# Substitutions in a minibinder against a Neisseria phage associated protein

The target is a phage associated protein from Neisseria.

Target sequence: MEKPLNFKPISYPQTRESAAGWFKRNGVCKAHWAKYFNLERTTVEHLLRGKLKGNFGKSHEAAVLLGMKEKSDD

Starting binder sequence: SREQRRLIADFGELIELAQVFVSLIEEGDPLEEIEALYRLIMRNSRNVLRQARKNPRNRKIVRRVERIRRIVIRLFRIRKNQ

Predicted complex (target, then binder):
């Protein structure tokens, strides 16, 4: 049977460490996951490294999708 | 306005990216990683400038983004020569 090609957001809450672990546990390529969500691989990588806080713009969107920040309706 | 809020958010992200860029250089990260972030900063800053220049109320943002771009370009040039 064919396997799903559908990527999912990572459930809130996550630390940067547990979000990084999610990719390993699920065998998900970070670059393909980022591309699926129209995110820069560089942005995802630095969020997971703890270099980027994800407070604004696409970085915030990425942090929400990684489960590192709670989604806001604002 | 929605457009102004988005511009402010994009400017805020640019500042964060620039701070990360400086830290990668200071920590001696591989050139490949520094260059990837450089390209993202240059693209995002160009987009912020394009939007900010549409309204003279954003003159301060324009000047700050132009300064960020000059600093990032200079630092990247220096890093490449090492």
């Amino acid at each position: 049977m064919e396997k799903p090609l559908n990527f999912k957001p990572i459930s809130y809450p996550q630390t940067r460490e547990s979000a990084a672990g999610w990719f390993k546990r699920n065998g998900v390529c970070k670059a393909h996951w980022a591309k699926y969500f129209n995110l820069e691989r560089t942005t995802v990588e630095h969020l997971l490294r703890g270099k980027l806080k994800g407070n604004f713009g696409k970085s915030h969107e990425a942090a929400v999708l990684l489960g590192m920040k709670e989604k806001s309706d604002d | 306005s929605r457009e102004q809020r988005r511009l402010i958010a994009d400017f805020g992200e640019l500042i964060e990216l620039a701070q990360v860029f400086v830290s990668l250089i200071e920590e001696g990260d591989p050139l490949e990683e520094i260059e990837a972030l450089y390209r993202l900063i240059m693209r995002n800053s160009r987009n912020v400038l394009r939007q900010a220049r549409k309204n003279p109320r954003n003159r301060k943002i324009v000047r700050r983004v132009e300064r960020i771009r000059r600093i990032v370009i200079r630092l990247f040039r220096i890093r490449k020569n090492q």

All structures and outcomes here are computed predictions, with no experimental confirmation.

## Mutant 1

With the starting binder as the reference, we change leucine 37 to isoleucine and valine 65 to alanine. Leu37, on helix 2, rests against target Thr42, while Val65, on helix 3, has no lasting target contact.

Predicted target engagement is greatly reduced relative to the reference. Ile37 reaches target Thr42 and His46, and binder Glu16 shifts toward target Leu52 and Lys53. These contacts do not explain so large a loss, and either substitution might disturb the binder's own packing.

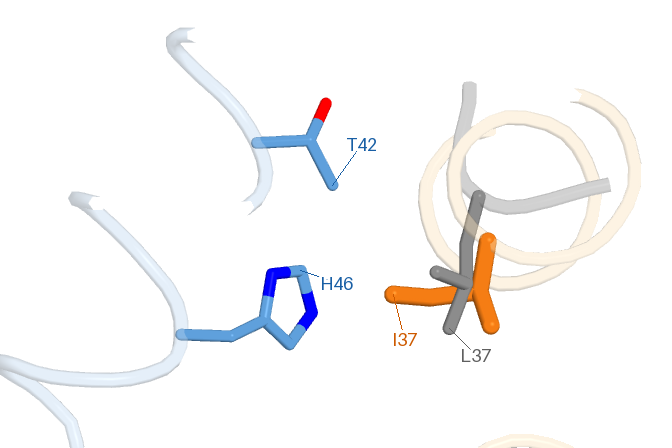
Leucine 37 to isoleucine beside target Thr42 and His46, with the old side chain gray, the new one orange and target residues blue. Throughout, dashed lines are the polar contacts of just the one model drawn; only those that persist from model to model count as bonds in the text.

## Mutant 2

Next come leucine 17 to phenylalanine and leucine 37 to valine. Leu17, on helix 1, lies against target Leu52, and Leu37 against target Thr42.

Predicted affinity is essentially flat, so the reference stays. Phe17 keeps target Leu52 and adds Thr43, Val37 trades target Thr42 for His46, and binder Ser23 gains a hydrogen bond to target Lys51. There appears to be room for an aromatic ring at position 17.

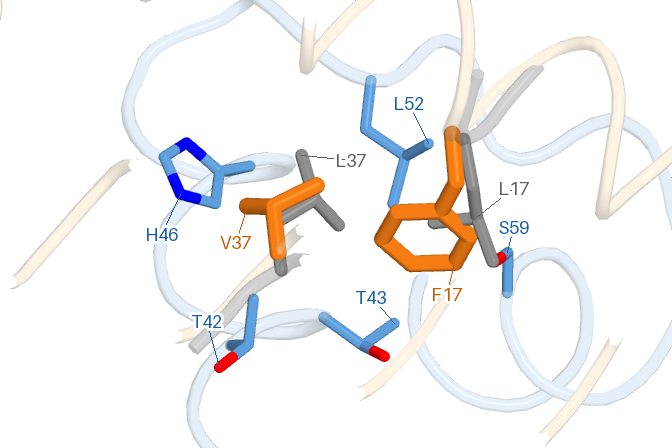
Leucine 17 to phenylalanine and leucine 37 to valine, with target Thr42, Thr43, His46 and Leu52.

## Mutant 3

This mutant takes glutamate 13 to lysine and leucine 40 to glutamate. Glu13, on helix 1, lies along target Phe56 through Ser59, hydrogen bonding to the Lys58 and Ser59 backbone and the Ser59 side chain. Binder Leu40, on helix 2, touches target Glu40 and Thr42.

Predicted affinity for the target decreases sharply, and the binder can no longer be placed reliably. Either substitution could be responsible: lysine cannot accept hydrogen bonds from backbone amides, and the new glutamate would face the like charge of target Glu40.

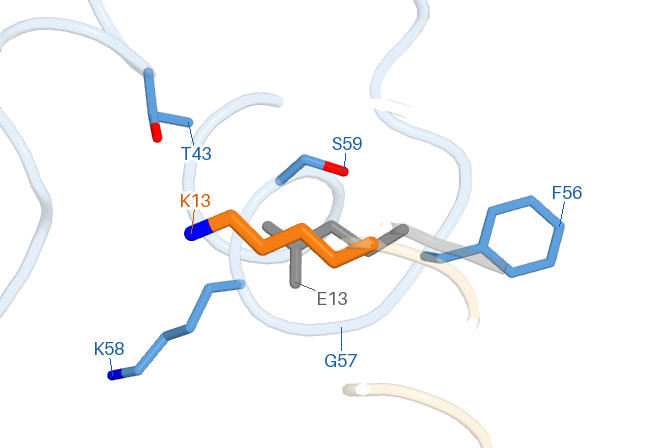
Glutamate 13 to lysine, with target Thr43 and Phe56 through Ser59.

## Mutant 4

We change aspartate 10 to glutamate and leucine 40 to asparagine. Asp10, on helix 1, only grazes target Gly57, whereas Leu40 sits against target Glu40 and Thr42.

Modelled engagement is reduced relative to the reference. Glu10 finds no stable partner, and Asn40 keeps only target Glu40. Binder Leu37 also leaves target Thr42, so lost nonpolar cover on that threonine is a plausible cause, although Glu10 may contribute.

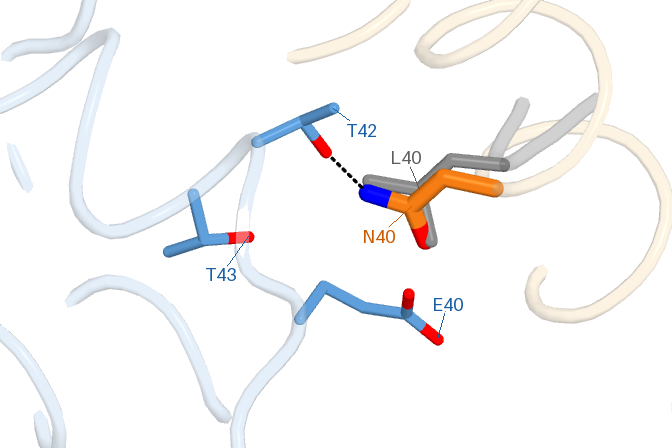
Leucine 40 to asparagine, with target Glu40, Thr42 and Thr43.

## Mutant 5

The substitutions are glutamate 16 to leucine and aspartate 29 to tryptophan. Glu16, on helix 1, touches target Asn55 and Phe56 and hydrogen bonds to the former. Asp29, in the following loop, forms a salt bridge with target Arg49.

Predicted affinity is far down, and no dependable arrangement of the complex emerges. Neither hydrophobic side chain can replace a carboxylate's polar interactions, which probably loosens two separate attachment points.

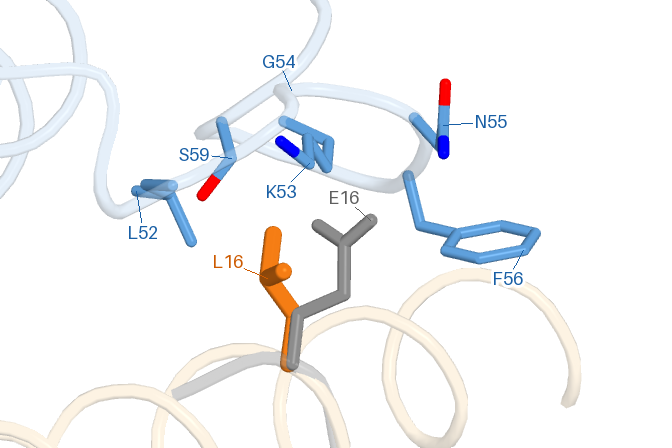
Glutamate 16 to leucine, overlaid on the reference pose, with target Leu52 through Phe56.

## Mutant 6

Here we change glutamate 16 to histidine and valine 20 to glutamine. Glu16 engages target Asn55 and Phe56, and Val20, a helical turn along, nestles against target Lys51 and Leu52.

The binder's computed affinity following these substitutions decreases greatly, and its position becomes uncertain. Glutamine may be too long and polar for the valine's niche, but its effect cannot be separated from losing the acid at position 16.

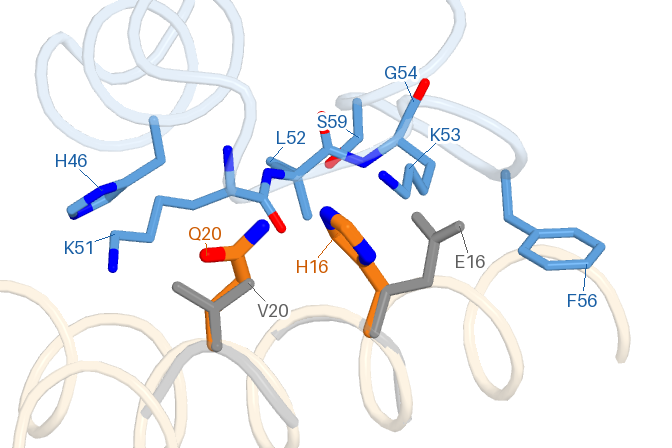
Glutamate 16 to histidine and valine 20 to glutamine, overlaid on the reference pose, with target His46, Lys51, Leu52 and Phe56.

## Mutant 7

On helix 1, we take leucine 17 to glutamate and leucine 24 to serine. Leu17 contacts target Leu52, and Leu24 leans on target His46 and Lys51.

Predicted engagement is much reduced relative to the reference. Glu17 only brushes target Leu52, and Ser24 holds no contact. Binder Glu13 and Glu16 also lose hydrogen bonds to target Ser59 and Asn55, respectively. The leucines probably supply hydrophobic packing that helps seat the helix for those bonds.

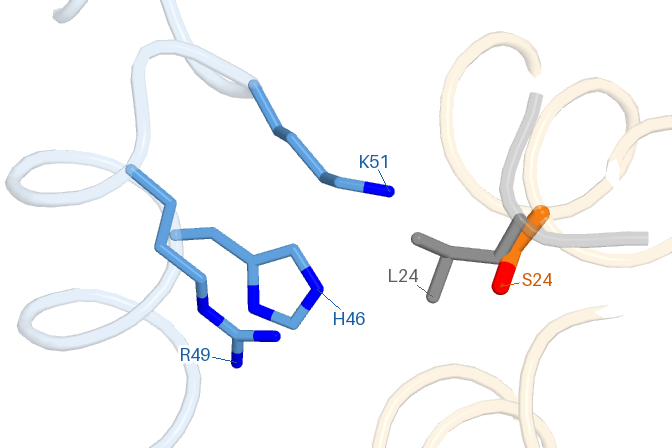
Leucine 24 to serine, with target His46, Arg49 and Lys51.

## Mutant 8

This mutant combines glutamate 13 to valine with arginine 43 to leucine. Glu13 hydrogen bonds to target Lys58 and Ser59, while binder Arg43, on helix 2, pairs with target Glu40.

Expected affinity is steeply down, with no trustworthy placement of the binder. Valine cannot make the hydrogen bonds and leucine cannot make the salt bridge, so either loss or both may account for the result.

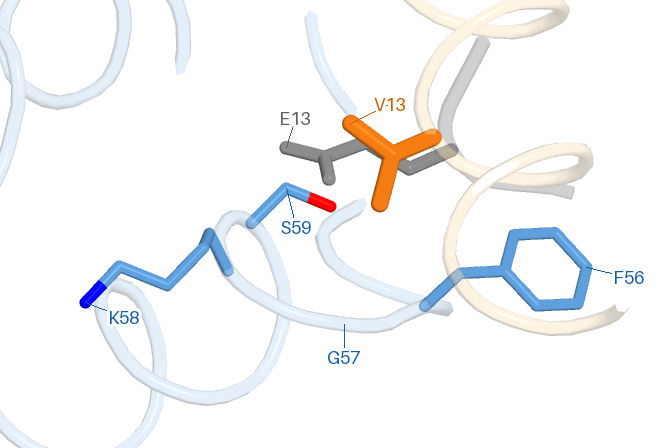
Glutamate 13 to valine, with target Phe56, Gly57, Lys58 and Ser59.

## Mutant 9

We change alanine 9 to glycine and leucine 17 to tyrosine. Ala9, on helix 1, skims target Phe56 and Gly57, and Leu17 rests on target Leu52.

Predicted affinity for the target increases, and this mutant becomes the reference. Tyr17 retains target Leu52 and adds a hydrogen bond to target Thr43, while Gly9 remains marginal. Binder Glu16 moves from target Asn55 toward Leu52 and Lys53, and binder Glu33 pairs with target Arg41. The tyrosine hydroxyl, which phenylalanine lacks in mutant 2, is an attractive explanation, though neither mutant isolates it.

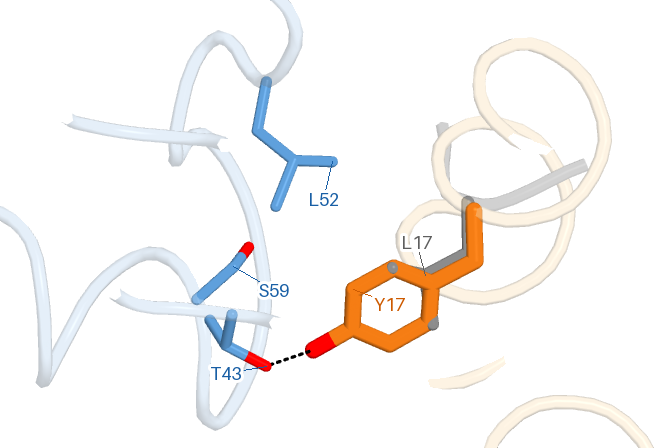
Leucine 17 to tyrosine, with target Thr43, Leu52 and Ser59.

## Mutant 10

The next pair is glycine 12 to asparagine and tyrosine 17 to aspartate. Gly12, on helix 1, just reaches target Phe56, and Tyr17 spans target Thr43 and Leu52.

Computed engagement is greatly reduced relative to the new reference, and the binding geometry is unresolved. Aspartate is probably too short to span those residues and, like glutamate in mutant 7, puts charge beside a hydrophobic surface. Asn12 may add to the cost.

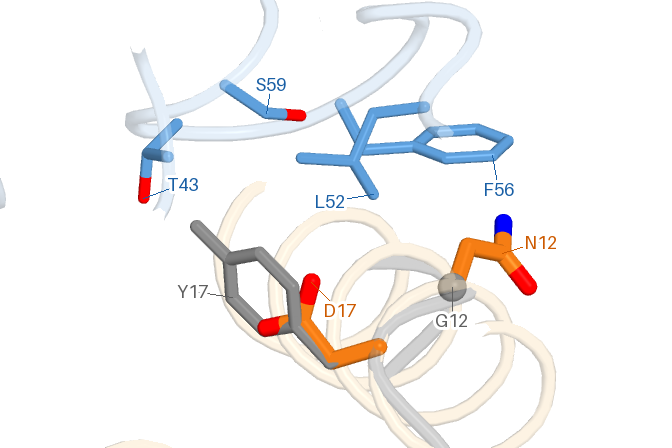
Tyrosine 17 to aspartate and glycine 12 to asparagine, overlaid on the reference pose, with target Thr43, Leu52 and Phe56.

## Mutant 11

We take glutamate 27 to tryptophan and leucine 37 to histidine. Glu27, late in helix 1, forms a salt bridge with target Lys51, and Leu37 covers target Thr42.

Predicted affinity is far down, and the binder has no well-defined seat. Tryptophan removes a charge pair, and histidine may fit poorly beside target Thr42, but the blame cannot be apportioned.

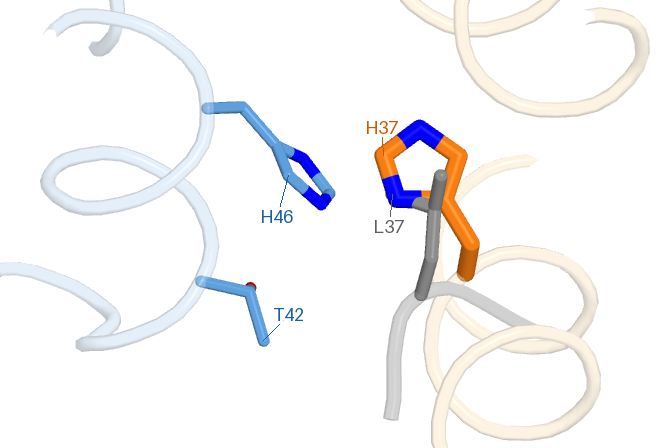
Leucine 37 to histidine, with target Thr42 and His46.

## Mutant 12

Now we change glutamate 13 to aspartate and leucine 37 to serine. Glu13 runs along target Phe56 through Ser59 and bonds to the backbone there, while Leu37 touches target Thr42.

The binder's modelled affinity increases, and both substitutions enter the reference. Asp13 keeps the backbone hydrogen bonds to target Lys58 and Ser59, adds one to the Ser59 side chain and lies against Gly57. Ser37 only grazes target Thr42 and His46. Binder Glu33 switches from target Arg41 to Arg49, and binder Leu24 leaves target His46. The shorter acid may fit more precisely, though reduced bulk at position 37 could also help.

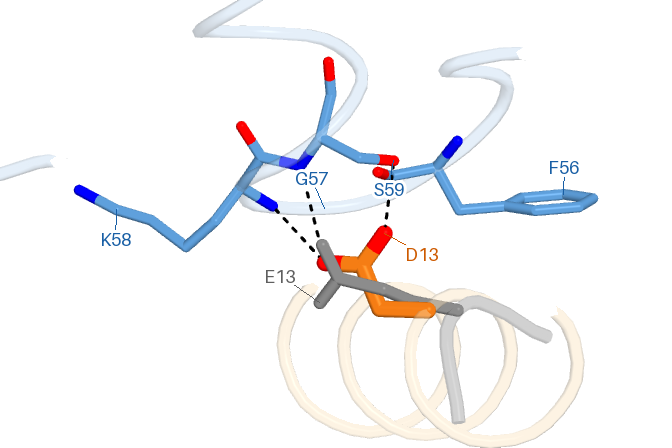
Glutamate 13 to aspartate, with target Phe56 through Ser59.

## Mutant 13

This mutant carries tyrosine 17 to leucine and serine 23 to tyrosine. Tyr17 bonds to target Thr43 and rests on Leu52, while binder Ser23, further along helix 1, lightly touches target Lys51.

Predicted engagement is sharply reduced relative to the reference. Leu17 keeps only target Leu52, and Tyr23 gains nothing substantial. Binder Asp13 loses its backbone bonds to target Lys58 and Ser59, and binder Arg6 approaches the like charge of that lysine. Tyr17 may therefore help hold Asp13 in place, though Tyr23 could also displace the helix.

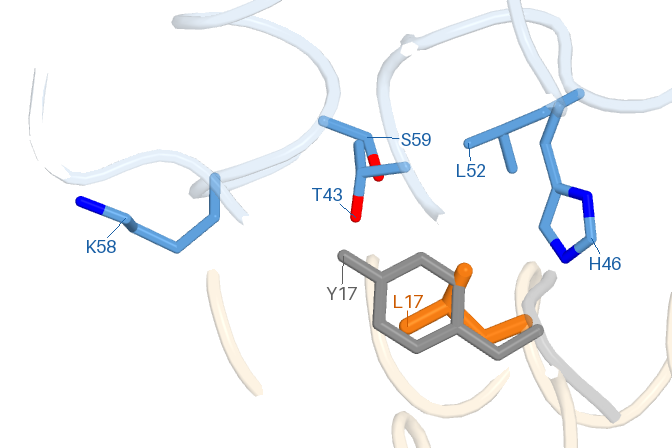
Tyrosine 17 to leucine, with target Thr43, Leu52, Lys58 and Ser59.

## Mutant 14

We change glycine 12 to methionine and serine 37 to leucine. Both old residues make glancing contacts, Gly12 with target Phe56 and Ser37 with target Thr42 and His46.

Expected affinity is down. Met12 settles against target Phe56 and Leu37 against target Thr42, but binder Val20 loses contact with target His46. Added bulk at either site may prop the binder away from a better fit, despite the new local packing.

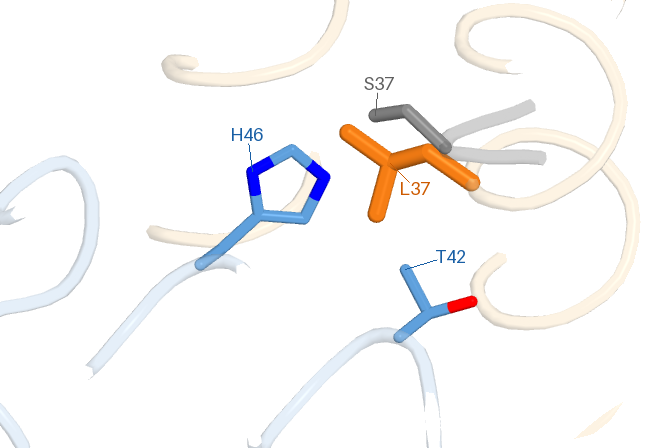
Serine 37 to leucine, with target Thr42 and His46.

## Mutant 15

The substitutions are glutamate 16 to aspartate and lysine 60 to arginine. In the current reference, Glu16 touches target Leu52 and bonds to the target Asn55 backbone. Binder Lys60, on helix 3, has no persistent target contact.

Predicted affinity for the target increases, making this the reference. Asp16 lies against target Phe56, as binder Asp13 now does too, while binder Val20 leaves target Leu52. Arg60 stays out of contact, so Asp16 is the likelier contributor, although the contacts do not clearly explain the gain.

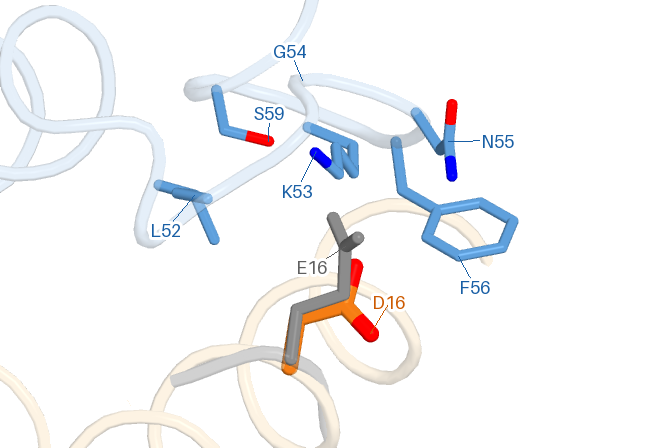
Glutamate 16 to aspartate, with target Leu52 through Phe56 and Ser59.

## Mutant 16

We take glycine 9 to alanine and aspartate 16 to glutamate. Gly9 skims target Phe56 and Gly57, and Asp16 rests against that same phenylalanine.

Computed engagement is reduced relative to the reference. Ala9 remains marginal, whereas Glu16 touches target Leu52 and Phe56 and hydrogen bonds to target Asn55 and Ser59. Binder Val20 also regains target Leu52. These richer contacts do not explain the loss. Together with mutant 15, the result suggests a preference for the shorter, less flexible acid, though Ala9 may contribute.

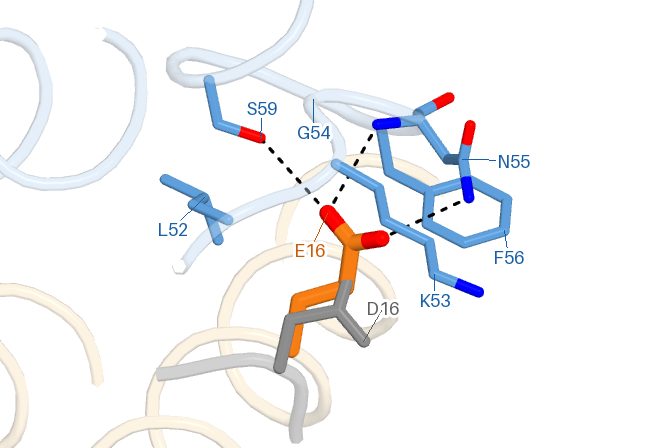
Aspartate 16 to glutamate, with target Leu52, Asn55, Phe56 and Ser59.

## What the target wants from a binder

The best design is mutant 15, with a confidently modelled interface and far better predicted binding than the start. It carries alanine 9 to glycine, glutamate 13 to aspartate, glutamate 16 to aspartate, leucine 17 to tyrosine, leucine 37 to serine and lysine 60 to arginine.

Final binder sequence: SREQRRLIGDFGDLIDYAQVFVSLIEEGDPLEEIEASYRLIMRNSRNVLRQARKNPRNRRIVRRVERIRRIVIRLFRIRKNQ

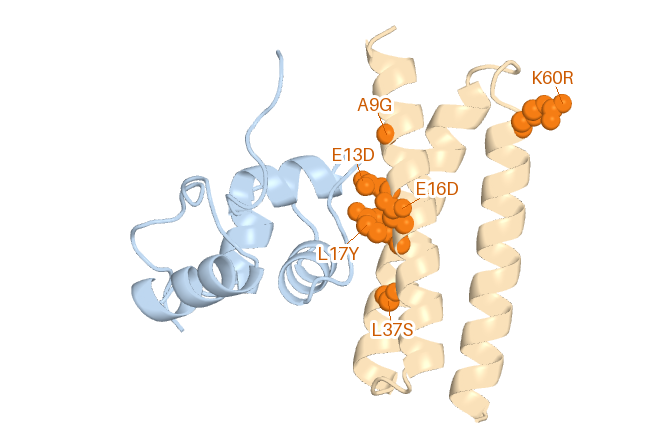
The whole final complex, with the target pale blue, the binder pale orange and side chains that differ from the start as orange spheres.

The predictions favor an interface carried mainly by helix 1. Binder position 13 suits a short acid that accepts hydrogen bonds from target Lys58 and Ser59, and position 16 another beside target Phe56. Position 17 suits tyrosine, which reaches both target Leu52 and Thr43. Nonpolar side chains at binder positions 20, 24 and 40 cover target His46, Lys51 and Thr42, while a small serine serves at position 37.

Complementary charges surround this core: binder Arg6 meets target Glu61, binder Glu27 meets target Lys51, binder Asp29 and Glu33 meet target Arg49, and binder Arg43 meets target Glu40.

Because the substitutions come in pairs, these individual preferences remain inferences. With that caution, the predictions favor avoiding loss of the acids at binder positions 13 and 16, negative charge at 17, polar replacements at 20, 24 and 40, added bulk at 12 and 37, and hydrophobic residues in place of the salt bridges.